Reshaping a minibinder against a putative pterin-4-alpha-carbinolamine dehydratase

The starting design is a helical minibinder of 89 residues with no reliably modelled position on its target, a putative pterin-4-alpha-carbinolamine dehydratase from Alphaproteobacteria. Every structure and binding effect here is computed, not measured.

Target sequence: MAERLSEDARKAAVKALSGWSEVAGREAIARVFTFRDFNEAFGFMARVALVAEKNDHHPEWRNVYKTVEVVLATHDAGGVTERDIRLAEAMNAIARQFGVA

Starting binder: MPLTESEKSKLRSLYIVVGAAVEAGSEAIKKLVGPEEYAEFEREFIEAVKSFRASMTDEEKRLLLALLKKYPGLREFYDDEFLAELEAA

The two are predicted to dock like this:
Amino acid sequence: MAERLSEDARKAAVKALSGWSEVAGREAIARVFTFRDFNEAFGFMARVALVAEKNDHHPEWRNVYKTVEVVLATHDAGGVTERDIRLAEAMNAIARQFGVA
Amino acid sequence: MPLTESEKSKLRSLYIVVGAAVEAGSEAIKKLVGPEEYAEFEREFIEAVKSFRASMTDEEKRLLLALLKKYPGLREFYDDEFLAELEAA
Repeated sequence: MAERLSEDARKAAVKALSGWSEVAGREAIARVFTFRDFNEAFGFMARVALVAEKNDHHPEWRNVYKTVEVVLATHDAGGVTERDIRLAEAMNAIARQFGVA
Repeated sequence: MPLTESEKSKLRSLYIVVGAAVEAGSEAIKKLVGPEEYAEFEREFIEAVKSFRASMTDEEKRLLLALLKKYPGLREFYDDEFLAELEAA
């Protein structure tokens, strides 16, 4: 069972995550990814979905054309856990394959 | 039996994976938007699916195959040629 990160651990982890920030009014982290077109956004989401299923941990997300808005939290823990951090890292790595830093 | 937020997030991810693997749009979408709008959507969606399928790594293929074993009902959304490709990876 992943445990909720302490405030200090969460802040340090988010600081190390390019493009991610804490959500105002909620213990969660968020990033907006913008791709060149829908083709890339779809490819990003499809690859992320495979990783999410492997790890049994899934994002709260929506896609509008070339933009993917993501929020990560661990609902069972009531906040942010290392599972959220690892998935954020995987999303950043997949996005870099499309040239999105 | 209401779904938890975790279950909703999982279902959204599974819908994306199903969409990524299905080449033809659904008849339900076609009826909703009409034939001209559906044809434009279909071109963009099929191109995205083809690009994804063409660039899948062997590990990604193995992950999708594992997903299809976990949810066997999803296999019907994939053509036999692609399923054979997954099994060969």

Each step makes substitutions in the best binder so far, called the reference.

1. Is S9R, in the unplaced binder's first helix, likely to gain or lose affinity? Prediction: likely to lose it. The variant also lacks a settled position, so contacts cannot explain the drop. The start remains the reference.

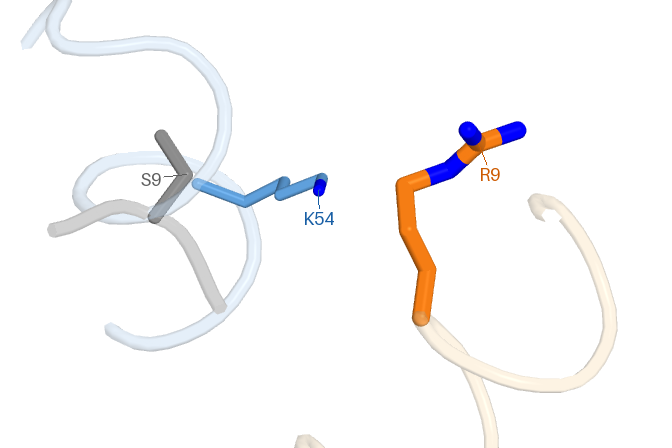
S9R near target K54, with the old binder laid onto the new pose; the old side chain is gray, the new one orange and target residues blue. Here and below, any dashes link polar atoms that lie close in one sampled model; a bond that most other predictions lack is treated as absent in the text.

2. Does S55Y, at a helix 3 serine with no established partner, weaken or strengthen the association? Prediction: it weakens it. Again no dependable pose emerges to suggest why, and the serine stays.

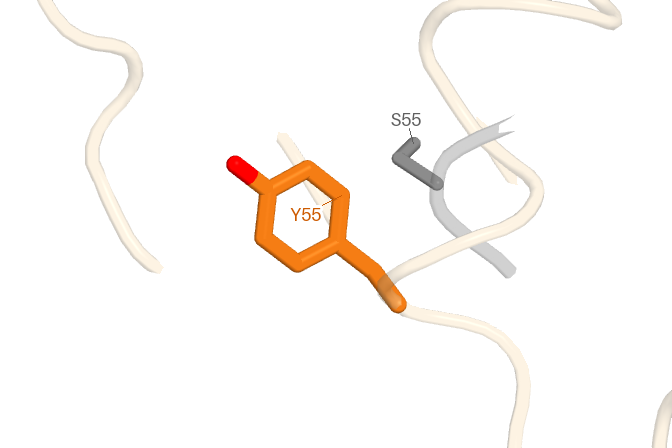
S55Y, with the old binder laid onto the new pose and no target residue near enough to draw.

3. Binder F41, also in helix 3, has no assignable contacts either. Does F41R hold the target more tightly? Prediction: seemingly yes. The binder now takes a definite position, with R41 grazing target F38 and Y65. A long, charged side chain may suit this rim better than a hydrophobic ring. F41R enters the reference.

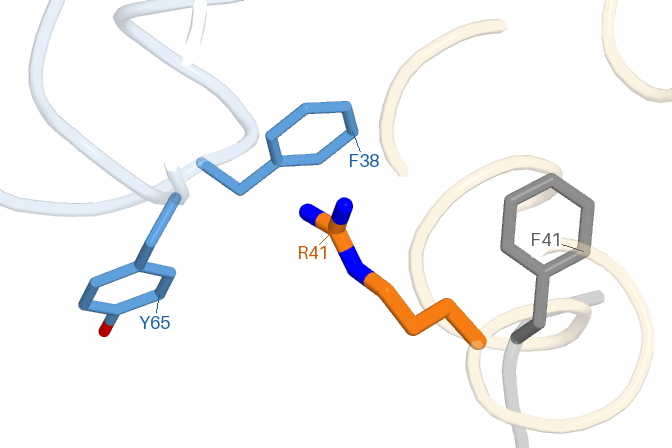
F41R beside target F38 and Y65.

4. Binder M56, in a loop, brushes target R47 and L50. Does the design bind better with M56G? Prediction: no, far worse. The pose becomes uncertain again. Glycine removes the side chain and frees the backbone, which may unsettle the neighbouring helices. Methionine stays.

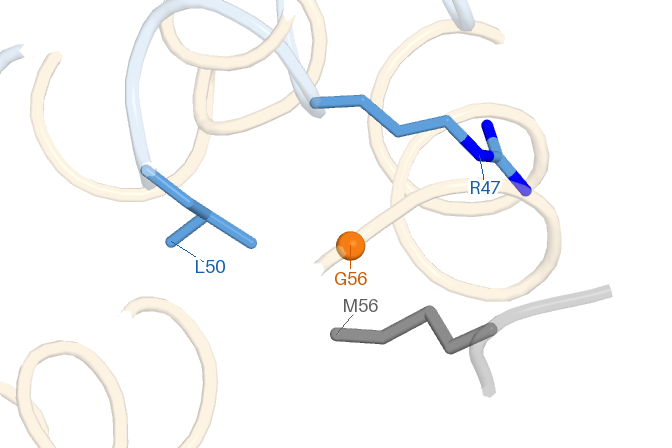
M56G laid onto the earlier pose, with target R47 and L50.

5. Binder R12, in helix 1, lies against target W61 and hydrogen-bonds to its backbone. Is R12Q likely to gain or lose affinity? Prediction: likely to gain it. Glutamine keeps both interactions, while binder F45 meets target F42 and binder I16 leaves target A49. The backbone bond apparently needs no positive charge. R12Q is carried forward.

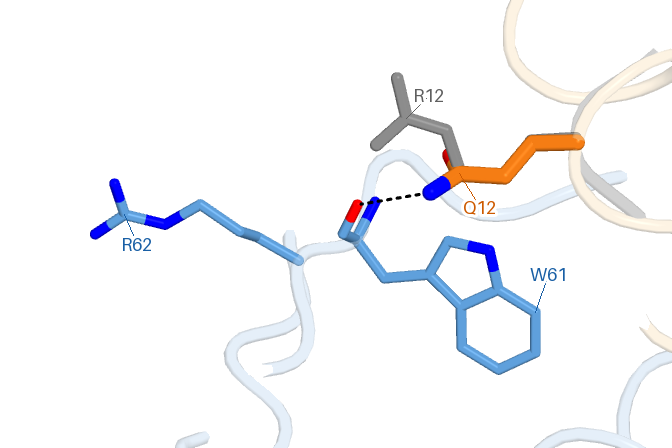
R12Q with target W61 and R62.

6. Binder S9 now rests on target H58 and hydrogen-bonds to the backbone of target P59. Does S9R weaken or strengthen the association here? Prediction: it weakens it. Arginine spreads over target H58, P59 and E60 without that bond. Binder S13 loses target A49 and H58, although the backbone of binder S55 bonds to target R47. The lost hydrogen bonds may outweigh the added contact. The reference stands.

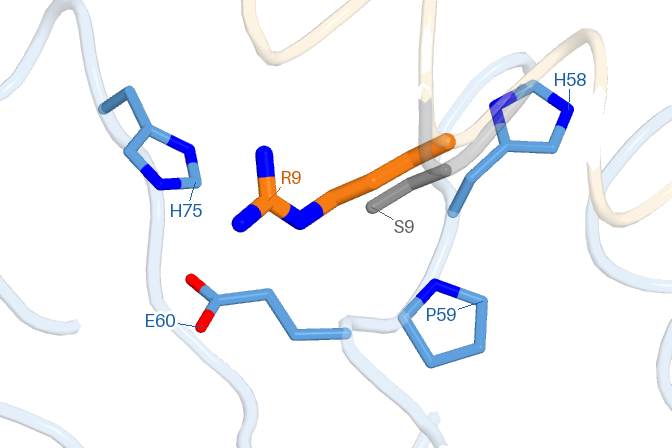
S9R among target H58, P59, E60 and H75.

7. Binder R41 only skims target Y65. Does R41V hold on more tightly? Prediction: seemingly not; its grip loosens greatly. Valine finds no lasting partner. Binder E47 and A48 reach target N39, but binder Q12 and S13 lose their hydrogen bonds and binder V17 leaves target A49. This suggests that position 41 influences how the whole binder sits. Arginine stays.

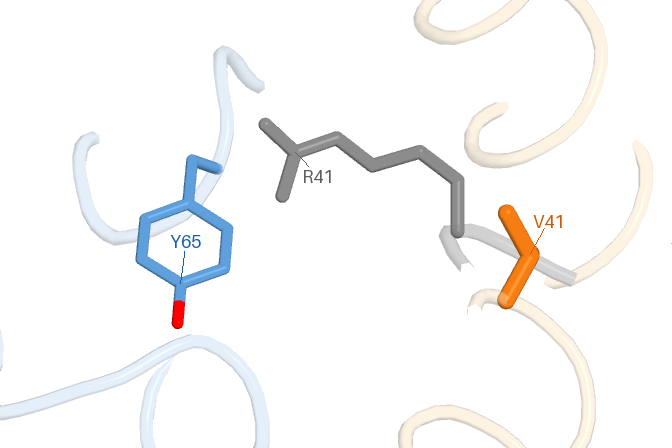
R41V near target Y65.

8. Binder Y71, in a loop, lightly contacts target E53. Does the design bind better with Y71N? Prediction: no, much worse. Asparagine makes similarly faint contact, and the backbone of binder S55 gains a bond to target R47. These contacts do not explain the loss. Tyrosine stays.

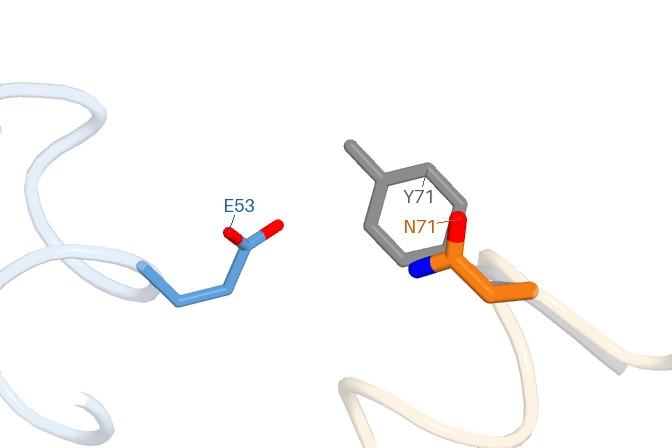
Y71N near target E53.

9. Binder S9 engages target H58 and P59, binder L11 has no steady partner, and binder F45, in helix 3, rests on target F38 and F42. Are S9R, L11I and F45H together likely to gain or lose affinity? Prediction: likely to gain it. R9 lies along target P59 and E60, I11 stays off the interface, and H45 keeps both aromatic partners. Binder E5, Q12 and S13 lose interactions, so the contacts offer little explanation. Since S9R alone fares worse, the gain probably involves one or both companions. All three enter the reference.

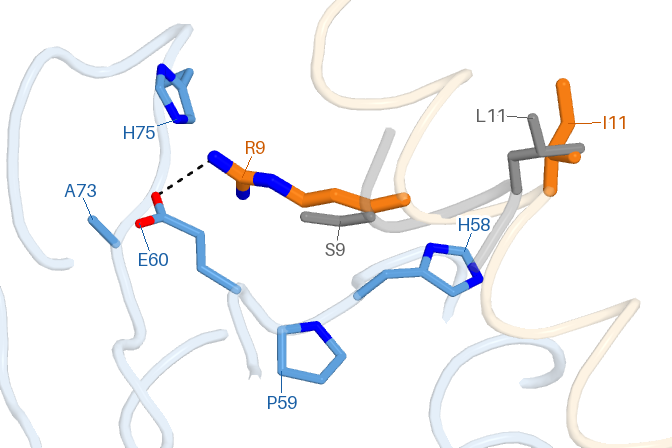
S9R and L11I with target H58, P59, E60, A73 and H75.

10. Binder K10, in helix 1, forms a salt bridge with target D56 and leans on target H58. Does K10H weaken or strengthen the association? Prediction: it weakens it sharply. Histidine keeps H58 and hydrogen-bonds to target E53, but the salt bridge disappears, and binder I16 and H45 leave target F42. A shorter, mostly neutral side chain probably serves this acidic patch poorly. Lysine stays.

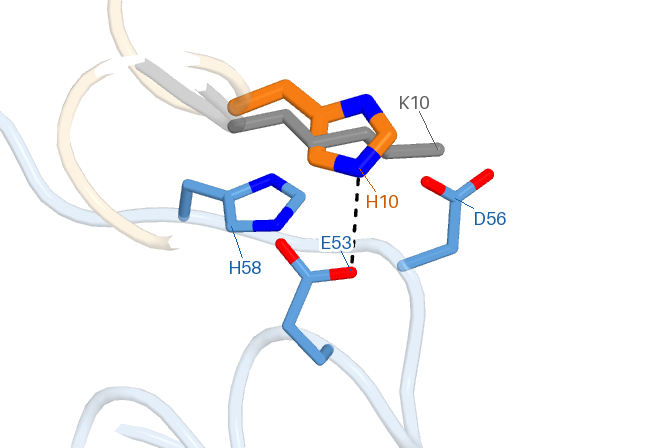
K10H with target E53, D56 and H58.

11. Binder F52, in helix 3, presses against target A46 and R47. Does F52V hold on more tightly? Prediction: seemingly not; its grip is far looser. Valine touches target F42 and A46 but misses R47, while binder I16 loses target F42 and binder H45 loses target F38. The ring likely fills space that valine cannot. Phenylalanine stays.

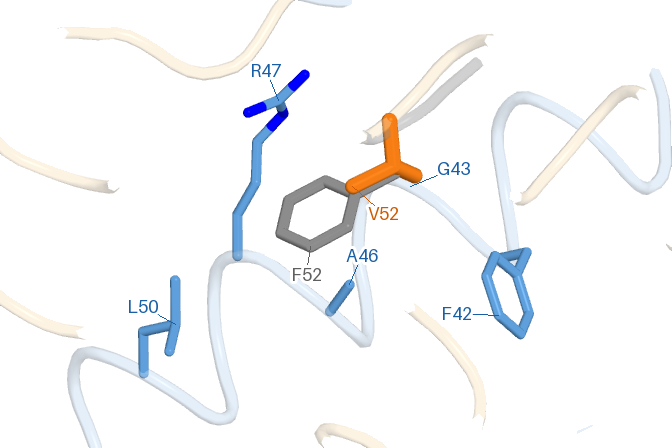
F52V facing target F42, G43, A46, R47 and L50.

12. Binder L67, in helix 4, sits against target E53. Does the design bind better with L67I? Prediction: yes, better. Isoleucine keeps that contact, and E53 gains a salt bridge from binder K10 and packing from binder L14. The different branching may let helices 1 and 4 fit more closely around the glutamate. L67I is carried forward.

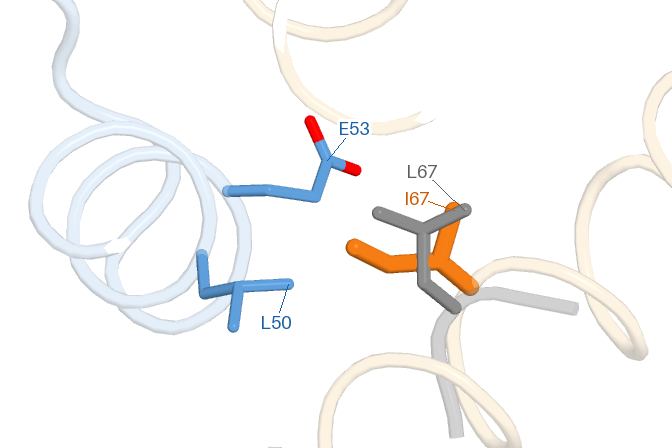
L67I beside target L50 and E53.

13. Binder R9 touches target E60; binder K10 pairs with target E53 and D56 and leans on H58; binder S13 grazes target A49, H58, P59 and W61. Are R9S, K10R and S13A together likely to gain or lose affinity? Prediction: likely to lose a great deal. Serine regains H58 and the P59 backbone bond, arginine keeps lysine's partners, and alanine settles on A49. Target E53 loses binder L14 but bonds to binder Y71. The contacts show no clear cause, and no single substitution can be blamed. None is kept.

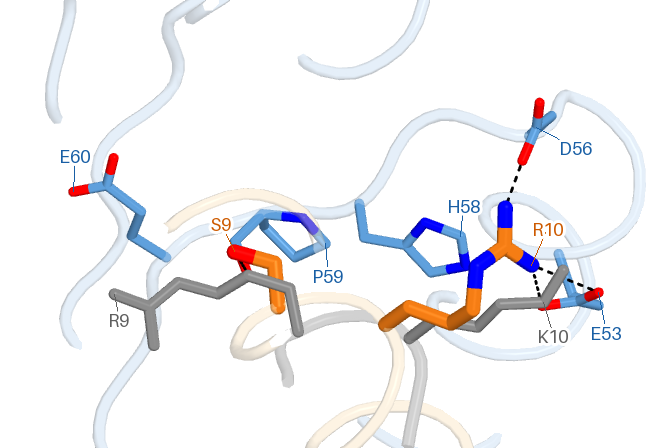
K10R and R9S with target E53, D56, H58, P59 and E60.

14. Binder A48, in helix 3, nestles against target F38 and F42. Does A48F weaken or strengthen the association? Prediction: it weakens it severely. The binder can no longer be placed reliably, plausibly because a ring cannot fit where a methyl group sits. Alanine stays.

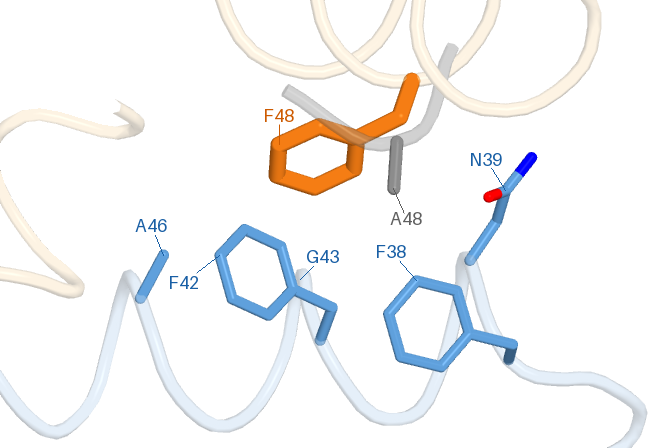
A48F with target F38, N39, F42, G43 and A46.

15. Does A48Y, at the same alanine against target F38 and F42, hold on more tightly? Prediction: seemingly not; its grip loosens drastically. The pose is again uncertain. Adding a hydroxyl does not rescue the ring, which supports crowding as the cause. The reference stands.

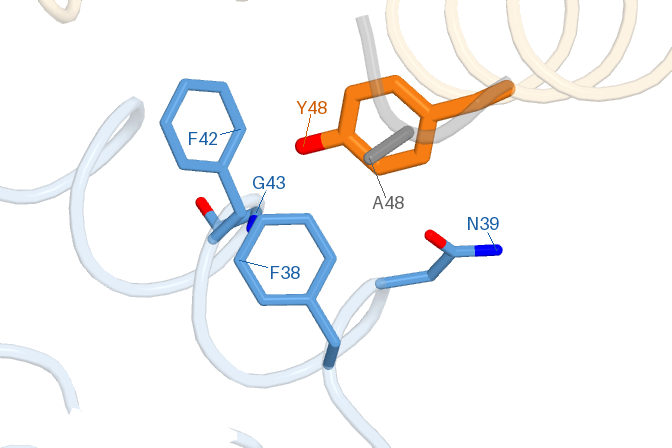
A48Y with target F38, N39, F42 and G43.

16. Binder R9 meets target E60, binder R41 skims target Y65, and binder H45 rests on target F38 and F42. Does the design bind better with R9K, R41F and H45M? Prediction: no, far worse. Lysine packs more widely and bonds to the backbones of target H58 and A73, methionine keeps both rings, and phenylalanine has no lasting partner. Binder I16 leaves target A46. Losing R41 is a plausible cause, given steps 3 and 7, but is not isolated here. None is kept.

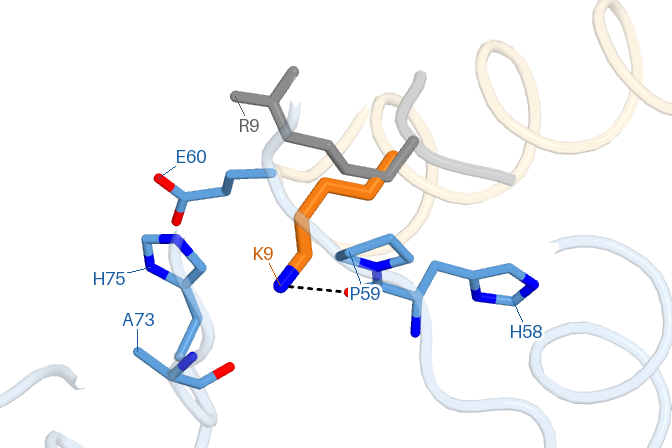
R9K among target H58, P59, E60, A73 and H75.

17. Binder E5, early in helix 1, just reaches target H75. Is E5L likely to gain or lose affinity? Prediction: likely neither; affinity probably holds. Leucine touches H75 just as lightly, suggesting that this edge contributes little with either side chain. Glutamate stays.

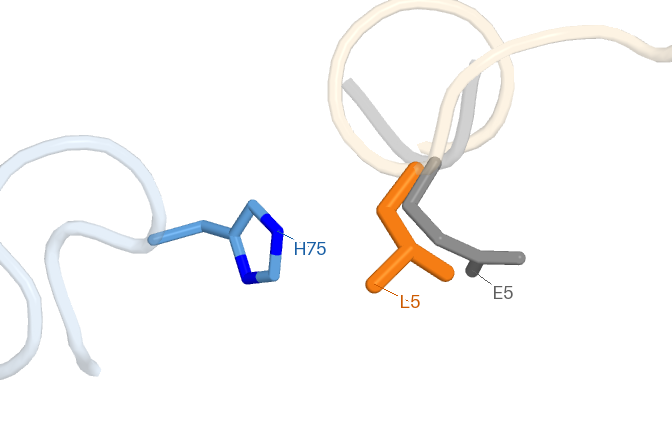
E5L near target H75.

The best design overall comes from step 12. It carries S9R, L11I, R12Q, F41R, F45H and L67I, and is predicted to bind far better than the start.

Final binder: MPLTESEKRKIQSLYIVVGAAVEAGSEAIKKLVGPEEYAEREREHIEAVKSFRASMTDEEKRLLLAILKKYPGLREFYDDEFLAELEAA

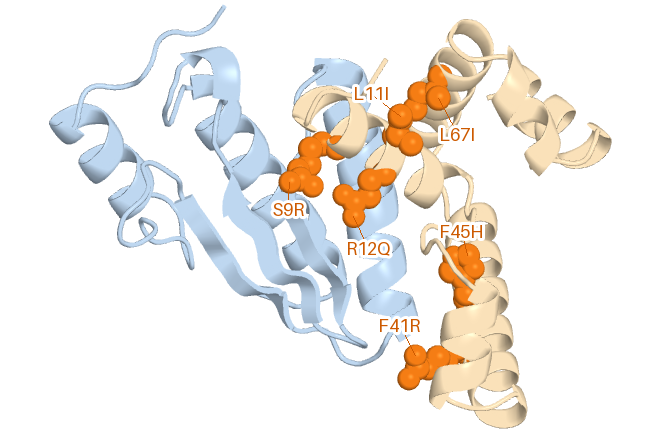
The final complex, with the target pale blue, the binder pale orange and side chains that differ from the start as orange spheres.

Against this target, the predictions favor a closely fitted hydrophobic centre bordered by complementary charges. Binder I16 covers target F42, M45, A46 and W61, and binder V17 covers target A49 and L50. Binder H45, A48, V49 and F52 gather around target F42, with a small side chain favored at 48 and a large ring at 52.

Around that centre, binder K10 pairs with target E53 and D56. Binder K70 adds another positive charge at E53, while binder L14 and I67 pack against it, isoleucine being preferred to leucine at 67. Target R47 takes a salt bridge from binder E60 and a hydrogen bond from binder S55. Binder S51 bonds to target N39, and binder L63 lies on target L50 and K54.

The predictions also favor glutamine over arginine at binder position 12, and keeping binder R41, M56 and Y71 despite their faint contacts. They argue against rings at 48, valine at 52, histidine at 10, hydrophobic residues at 41, glycine at 56 and asparagine at 71. Binder R9, I11 and H45 are supported only as a set.